Substitutions in an antibody Fv against a Flavobacteriales DUF5655 protein

The site on this target, a DUF5655 domain-containing protein from a Flavobacteriales bacterium, poses a mixed chemical problem. Aromatic and aliphatic side chains lie among aspartates and arginines, so a binder has to cover nonpolar surface while accommodating charges of both signs. All structures and outcomes here are computed, and none has been checked by experiment.

Target sequence: MALVDDWPDVRWEFASGSFMAKVPTTFLRVRPRSRDVQVTFMLDRVVDEFPVTEHIQQSARRVAHAVHVDDPAQVDGQLLNWLREAHALCRR

Starting Fv: VH: EVQLVESGGGLVQPGGSLRLSCAASGFTFSDGVYHWVRQAPGKGLEWVARINADTGVIRYADSVKGRFTISADTSKNTAYLQMNSLRAEDTAVYYCARQPAVLAFLFAALEYWGQGTLVTVSS VL: DIQMTQSPSSLSASVGDRVTITCRASQDISYGGINYLAWYQQKPGKAPKLLIYWASRLQSGVPSRFSGSGSGTDFTLTISSLQPEDFATYYCQQSYDYPWTFGQGTKVEIK

In silico complex, binder last:
Amino acid sequence: MALVDDWPDVRWEFASGSFMAKVPTTFLRVRPRSRDVQVTFMLDRVVDEFPVTEHIQQSARRVAHAVHVDDPAQVDGQLLNWLREAHALCRR
Amino acid sequence: EVQLVESGGGLVQPGGSLRLSCAASGFTFSDGVYHWVRQAPGKGLEWVARINADTGVIRYADSVKGRFTISADTSKNTAYLQMNSLRAEDTAVYYCARQPAVLAFLFAALEYWGQGTLVTVSS
Amino acid sequence: DIQMTQSPSSLSASVGDRVTITCRASQDISYGGINYLAWYQQKPGKAPKLLIYWASRLQSGVPSRFSGSGSGTDFTLTISSLQPEDFATYYCQQSYDYPWTFGQGTKVEIK
Repeated sequence: MALVDDWPDVRWEFASGSFMAKVPTTFLRVRPRSRDVQVTFMLDRVVDEFPVTEHIQQSARRVAHAVHVDDPAQVDGQLLNWLREAHALCRR
Repeated sequence: EVQLVESGGGLVQPGGSLRLSCAASGFTFSDGVYHWVRQAPGKGLEWVARINADTGVIRYADSVKGRFTISADTSKNTAYLQMNSLRAEDTAVYYCARQPAVLAFLFAALEYWGQGTLVTVSS
Repeated sequence: DIQMTQSPSSLSASVGDRVTITCRASQDISYGGINYLAWYQQKPGKAPKLLIYWASRLQSGVPSRFSGSGSGTDFTLTISSLQPEDFATYYCQQSYDYPWTFGQGTKVEIK
């Protein structure tokens, strides 16, 4: 199955049009859309720089951030590092 | 600029061994999943193996399981394919290809390819 | 293993023609609204080049005359107006499950 993630402690769920990655709380949500893919990830800090388009304080130590990917080349080292940071944060 | 360069192909007798290299540049090496895809002369594409350079998770095609070993060396930004017990049907151009590691389930397509290296297994 | 069957195996067409190539998977290759189907172009002596992923999403830098459609098991690559540089072999490929598998290829020749 294509959803088997090589990150060994991540559980993937699909619901309501989104893929959600959990460890055990959701650190990453991926919503495929007609023109792009919305990627939402959790950090314990605010990132207010391109390509982040919005961020929402979810709790005292969790800020949800959104990036819109319309080209696979936009999956770059900056985004991957944020996703790794989110993964590490939410494992605790 | 991003680039994948294969090397190590050549002529080898049946039962012999070769090690192929795939040198990656312009990437953070550990952020990729590296695939080997081969193409016999005049034939189609056949997926061979992959390795996630971050997690070390490996998959092989059944036709090469037990004979080929894929590996990665982050310090050299290079993926390898060790091919043992080579057979005539292993004759092909071997391509290295890359997908992103973190969203691999989503972008499960081979966006970047090297130019290939030829392996000929013949008496 | 998931078999991918392309049709036709080869075709000849004139510059300006509309060309369609089909690809059938031996099982449904969709999940979560994503079709795990890619199309590649390969010119003689060159590596394959990704044209389309998710059955219908055009890769950056690929001319808009290329399009993909279909879902589940049946997929189509369309070249709306064939150009001389489109002489190549085209492959579909599923990434739904390992081993990843390719169709046998469709060779497009320009008359």

Binder residues carry HC for the heavy chain or LC for the light chain, and residues without a prefix belong to the target. Numbering is sequential along each chain rather than by an antibody scheme.

In the starting model, CDR-H3 lies across nonpolar residues including W12, F19, V75 and L83. CDR-H1 and CDR-H2 together cover D6 and R84, while the light chain meets the target's N-terminus and the surface around F19, P32 and P72. This design is the current lead until a mutant improves on it.

1. Following HC A109L and HC E111Q, the Fv is predicted to bind the target more strongly. Both lie in CDR-H3. Leucine reaches P72, where alanine has no lasting contact, and glutamine rests against A73, replacing a carboxylate that sits near the acidic D71. Added nonpolar contact and relief of repulsion are both plausible causes, though their shares cannot be separated. Both substitutions carry forward.

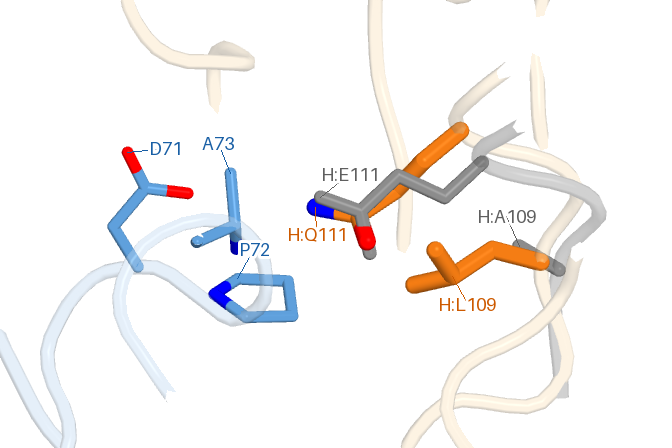
HC E111Q and HC A109L beside target D71, P72 and A73, with old side chains in gray, new ones in orange and target residues in blue. The close-ups each come from a single predicted structure, whose polar contacts are dashed; the text counts only contacts that most of the models share.

2. The LC Y96W mutant honestly looks like a wash in the prediction. This CDR-L3 position touches M1 with either ring, and the mutant adds a hydrogen bond between its backbone and that of A2. Such a bond needs no particular side chain, and the larger ring finds no new partner. The current lead keeps tyrosine.

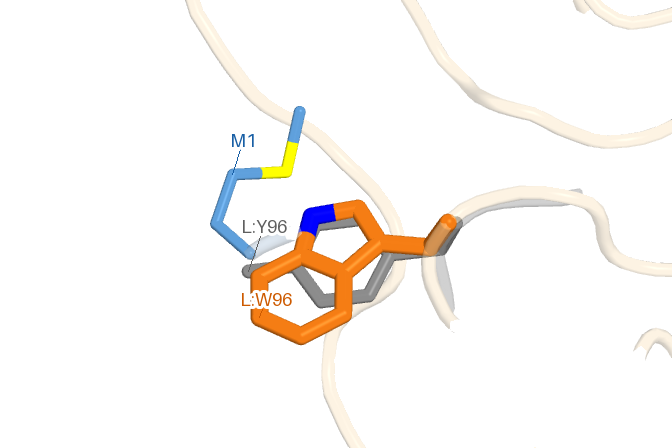
LC Y96W beside target M1.

3. HC V102I in the binder strengthens predicted binding. Valine at this CDR-H3 position contacts V75 and L80, whereas isoleucine lies against W7, L80, L83 and R84. Nearby, HC L103 gains W12, and HC Q111 forms a hydrogen bond to the A73 backbone. The extra carbon probably fills spare room against the target helix while preserving valine's beta-branched shape. This mutant becomes the current lead.

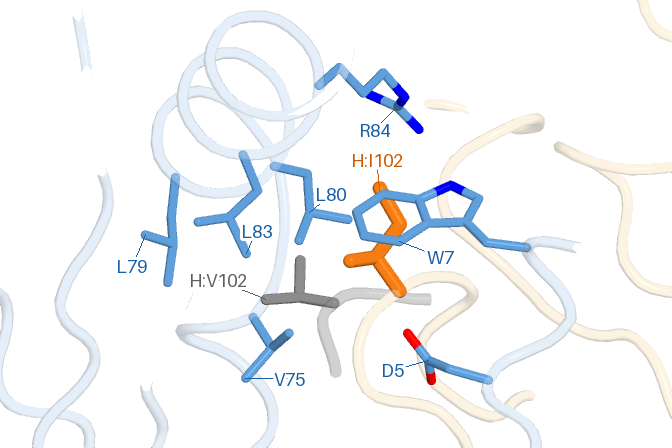
HC V102I among target W7, V75, L80, L83 and R84.

4. For the binder, LC G32S means much worse predicted binding. Glycine in CDR-L1 only grazes F14 and F19, while serine presses against both. However, the neighboring LC Y31 loses F14, HC I102 loses R84 while picking up V75, and HC L103 loses W12. Even a small side chain may crowd this spot or alter a turn that suits glycine. The substitution is dropped.

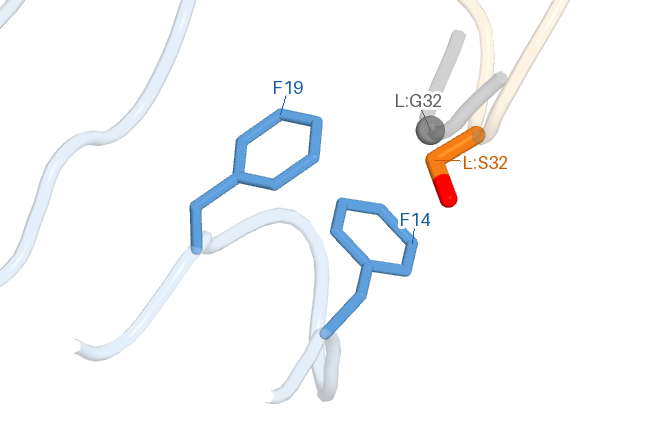
LC G32S beside target F14 and F19.

5. The computed binding call for HC D54G is a loss. The CDR-H2 aspartate forms a salt bridge with R84, and glycine offers nothing in its place. HC I102 also parts from R84, HC L103 leaves L83, and HC Q111 loses its bond to A73. The carboxylate may both balance the arginine's charge and hold it in position for CDR-H3. Aspartate stays.

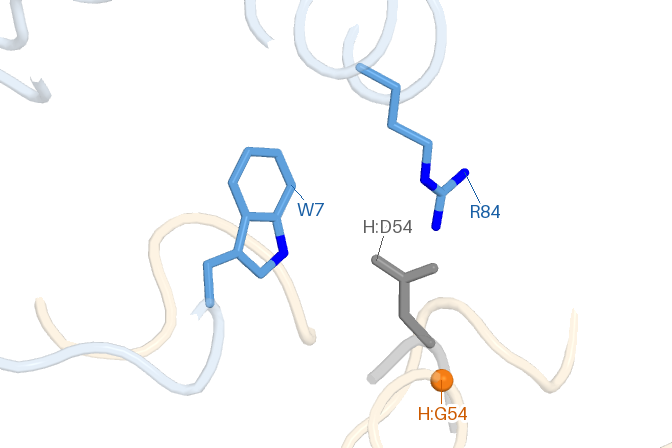
HC D54G near target W7 and R84.

6. HC L103F gives what is predicted to be a far poorer binder than the current lead. Leucine in CDR-H3 sits among W12, V30, V75 and L83. Phenylalanine reaches L28 and V39 but gives up W12, and HC I102 loses R84. The pocket is nonpolar, yet a larger, rigid ring apparently fits it less well, despite the new neighbors. Leucine is retained.

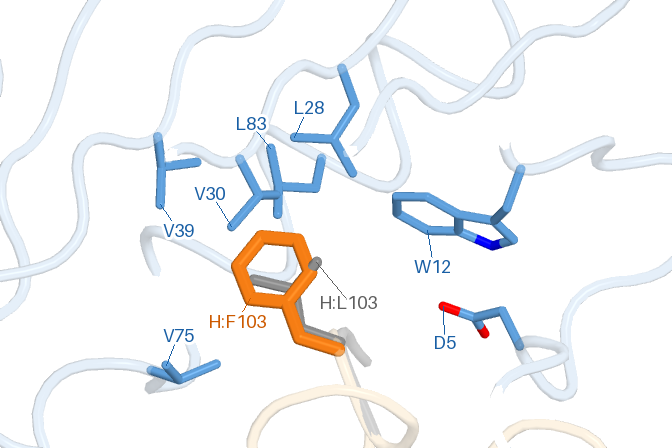
HC L103F among target W12, L28, V30, V39, V75 and L83.

7. Following HC R50H and LC Y31F, the Fv is predicted to bind much more weakly. Histidine in CDR-H2, shorter and mostly neutral, loses arginine's salt bridge to D6. Phenylalanine in CDR-L1 keeps M1, L3 and F19 but loses F14. CDR-H3 also sheds contacts with W12, L83 and R84, and a new bridge from HC R59 to D5 does not compensate. The missing charge pair is a reasonable suspect, but either substitution could be responsible. Neither is kept.

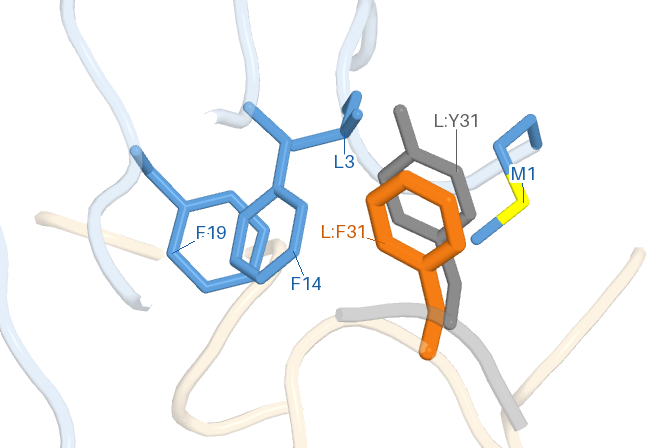
LC Y31F beside target M1, L3, F14 and F19.

8. The mutant with HC Y112S and LC Y96V honestly looks like a large step backward in the prediction. Serine at the base of CDR-H3 gives up tyrosine's faint contact with A73, while valine in CDR-L3 still meets M1. Elsewhere, HC R98 loses its salt bridge to D76 and HC P100 leaves V75. This suggests a shift in CDR-H3, although the pair alone cannot assign the cost. The current lead stands.

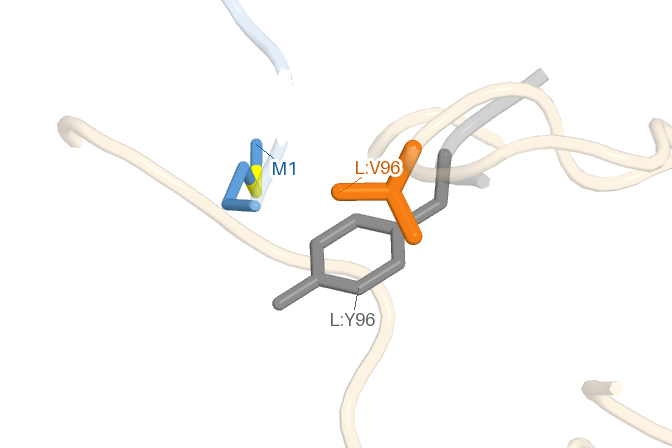
LC Y96V beside target M1.

9. HC Y112S on its own weakens predicted binding. The glancing contact with A73 disappears again, as do the HC R98 bridge to D76 and the HC P100 contact with V75. The tyrosine therefore seems to support the loop more than it grips the target. The loss is smaller than in the double mutant, suggesting that LC Y96V adds a cost in that setting. Tyrosine stays.

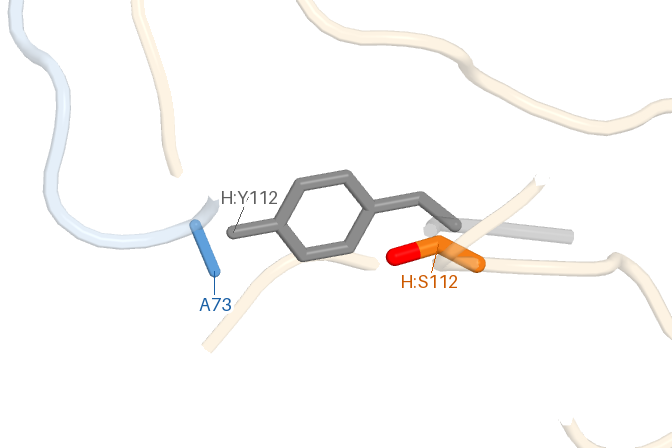
HC Y112S near target A73.

10. For the binder, HC Q99N means better predicted binding. Neither amide makes a persistent contact with the target from this CDR-H3 position. LC Y36 gains L3 and LC Y96 loses M1, an exchange that does not explain the result. The shorter side chain might favor the loop's bound shape, but that is conjecture. The substitution joins the current lead.

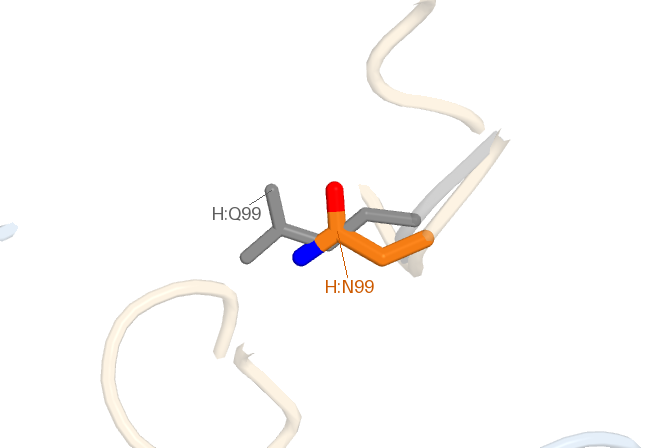
HC Q99N, with no target residue near enough to be drawn.

11. The computed binding call for HC D31E with HC D54T is a large loss. In the current lead, both aspartates form salt bridges with R84. Glutamate in CDR-H1 keeps L80 and the hydrogen bond to the G77 backbone but loses D76 and the bridge, while threonine only brushes R84. HC S30 and HC I102 lose R84 too. Stripping this arginine of its partners probably accounts for the combined effect. Both substitutions are discarded.

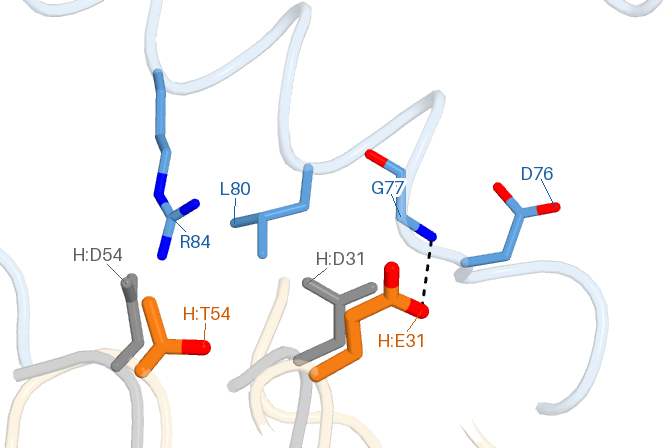
HC D31E and HC D54T near target D76, G77, L80 and R84.

12. LC S60H gives a binder predicted to be on par with the current lead. Serine in CDR-L2 hydrogen-bonds to D71, whereas histidine hardly reaches it, and LC Y36 loses L3. The bond seems to contribute little, perhaps because water can replace it. Serine remains.

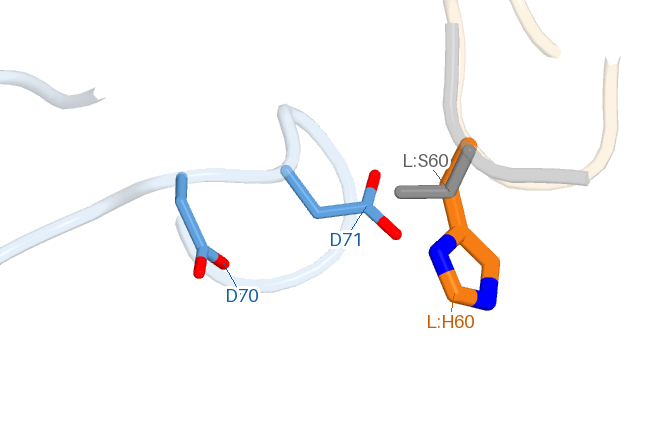
LC S60H near target D70 and D71.

13. Following HC D31Y, the Fv is predicted to bind much more weakly. Tyrosine lies against L80 and R84 and hydrogen-bonds to N81 and R84. It gives up aspartate's salt bridge, its D76 contact and its bond to the G77 backbone, and the HC S30 backbone lets go of R84. A bulky neutral residue appears unable to replace a short carboxylate serving both arginine and backbone. Aspartate is retained.

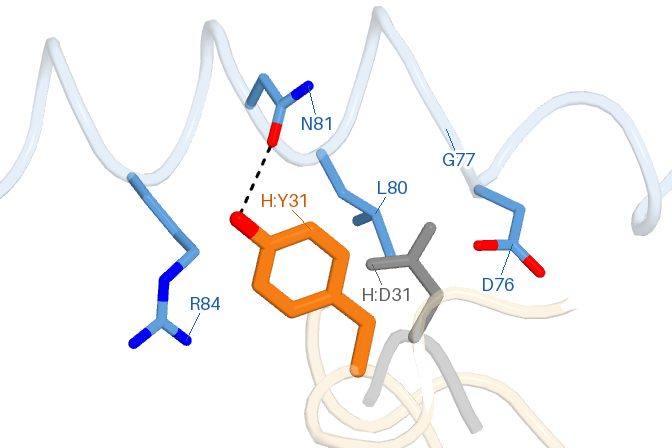
HC D31Y among target D76, G77, L80, N81 and R84.

14. The mutant with HC N52R and HC L109V looks, frankly, like a major step backward in the prediction. Arginine in CDR-H2 still touches D6 but loses asparagine's hydrogen bond and forms no salt bridge, despite the opposite charges. Valine keeps leucine's contact with P72. CDR-H1 loses its backbone bond to R84 and its contacts with D76 and G77. Crowding by arginine or a looser fit by valine could each contribute, and neither is carried forward.

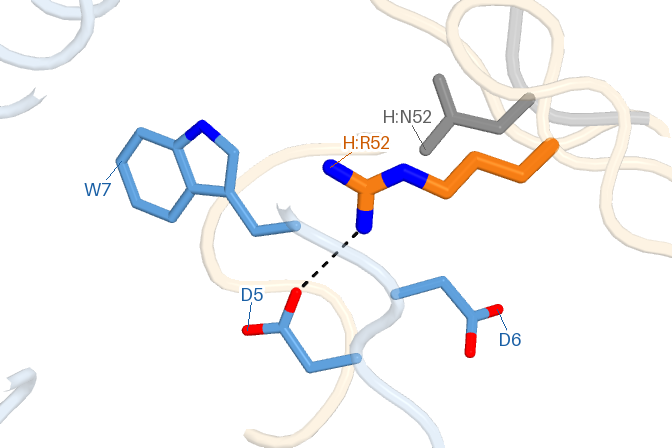
HC N52R near target D5, D6 and W7.

15. LC Y53L in the binder greatly weakens predicted binding. This framework position contacts P72 with either side chain, so the direct contact does not explain the drop. CDR-H3 contacts rearrange: HC L103 trades V30 for V75, and V37 passes from HC F107 to HC L106. The aromatic ring may help seat the loop as well as cover the proline. Tyrosine stays.

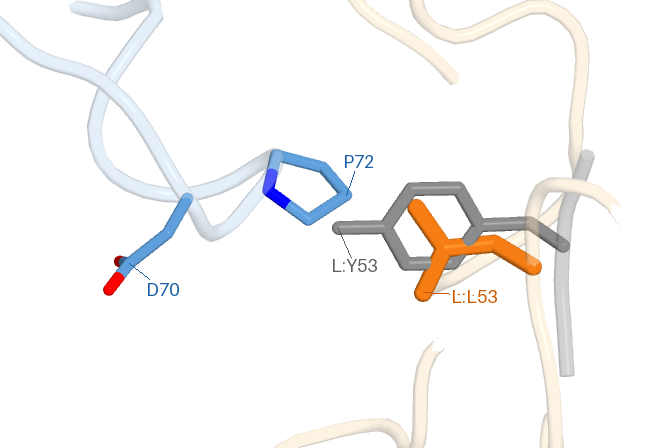
LC Y53L near target D70 and P72.

16. For the binder, LC R57E means worse predicted binding. Arginine in CDR-L2 hydrogen-bonds to the R33 backbone, whereas glutamate merely skims S34, and HC F107 loses V37. Although this target loop carries R33 and R35, an acid finds no salt bridge there. A long hydrogen-bond donor seems to suit the position better. The current lead keeps arginine.

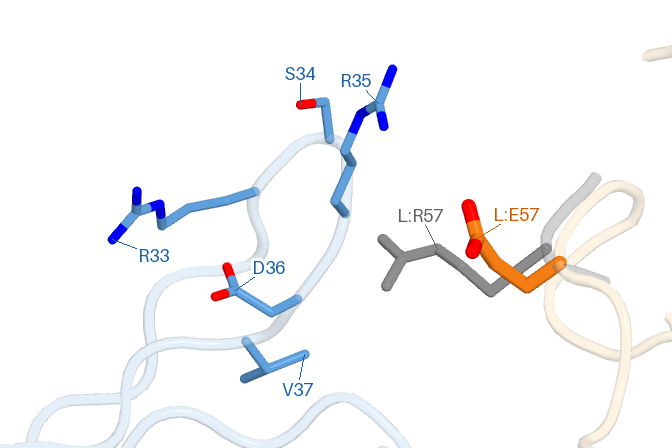
LC R57E beside target R33, S34, R35, D36 and V37.

17. The computed binding call for HC S30N is essentially no change. This CDR-H1 residue hydrogen-bonds to R84 through its backbone before and after, which probably explains why another small polar side chain is tolerated. LC Y36 loses L3 without evident cost. The substitution is not adopted.

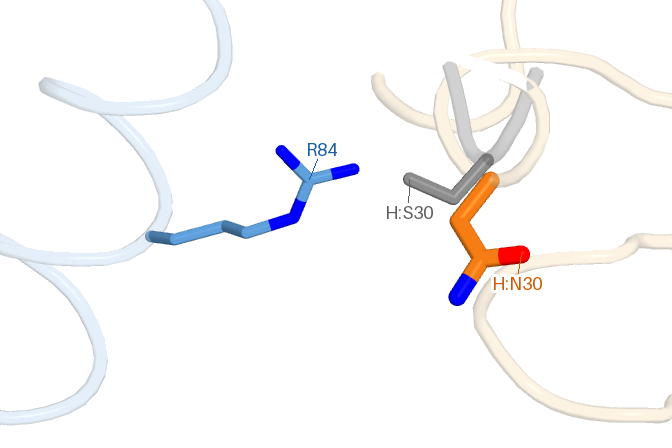
HC S30N beside target R84.

18. LC S60G gives a binder expected to be about level with the current lead. Without the hydroxyl, the hydrogen bond to D71 gives way to a marginal contact. As with histidine here, the bond appears dispensable. The current lead is unchanged.

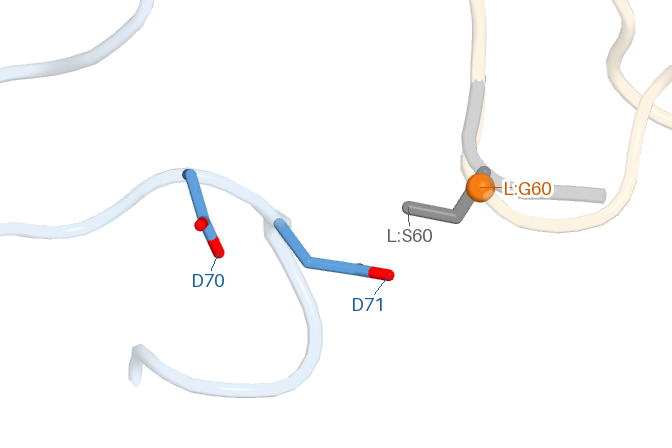
LC S60G near target D70 and D71.

The best design overall is mutant 10, which carries HC Q99N, HC V102I, HC A109L and HC E111Q, all in CDR-H3, with the original light chain. It is predicted to bind far better than the starting Fv, and its interface is modelled with confidence.

Final Fv: VH: EVQLVESGGGLVQPGGSLRLSCAASGFTFSDGVYHWVRQAPGKGLEWVARINADTGVIRYADSVKGRFTISADTSKNTAYLQMNSLRAEDTAVYYCARNPAILAFLFALLQYWGQGTLVTVSS VL: DIQMTQSPSSLSASVGDRVTITCRASQDISYGGINYLAWYQQKPGKAPKLLIYWASRLQSGVPSRFSGSGSGTDFTLTISSLQPEDFATYYCQQSYDYPWTFGQGTKVEIK

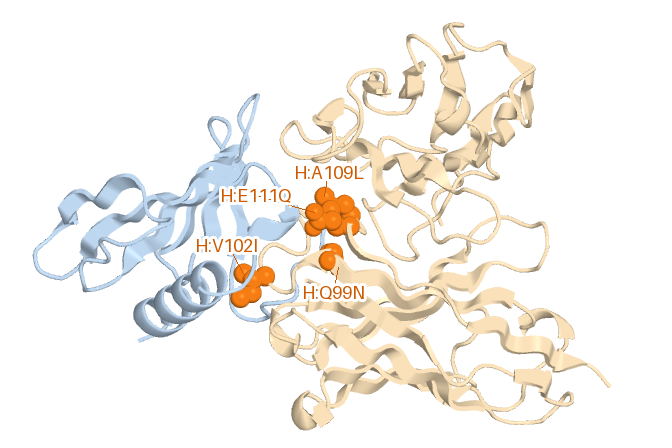
The whole final complex, with the target in pale blue, the binder in pale orange and side chains that differ from the start as orange spheres.

The predictions favor a closely fitted nonpolar CDR-H3. Isoleucine at HC 102 suits the surface around W7, L80 and L83, and leucine at HC 103 suits the pocket by W12 and V30. HC F105, HC L106 and HC F107 extend this cover, though no mutant tests them. Near D71, P72 and A73, leucine at HC 109 and neutral glutamine at HC 111 are favored as a pair.

Around that core, the predictions favor precisely placed polar groups: aspartates at HC 31 and HC 54 for R84, and arginine at LC 57 for the R33 backbone. HC R50 and HC N52 look worth keeping opposite D6, although that evidence comes only from double mutants. Some preferences seem to act through loop shape, namely asparagine at HC 99, tyrosines at HC 112 and LC 53, and glycine at LC 32. HC 30 and LC 60 tolerate the replacements tried, and LC 96 accepts tyrosine or tryptophan.

The changes to avoid, by these predictions, are an aromatic ring at HC 103, added bulk at LC 32, removal of the supporting tyrosines and loss of the acids around R84. New contacts tend not to pay when they come at the expense of the CDR-H3 fit or the salt bridges beside it.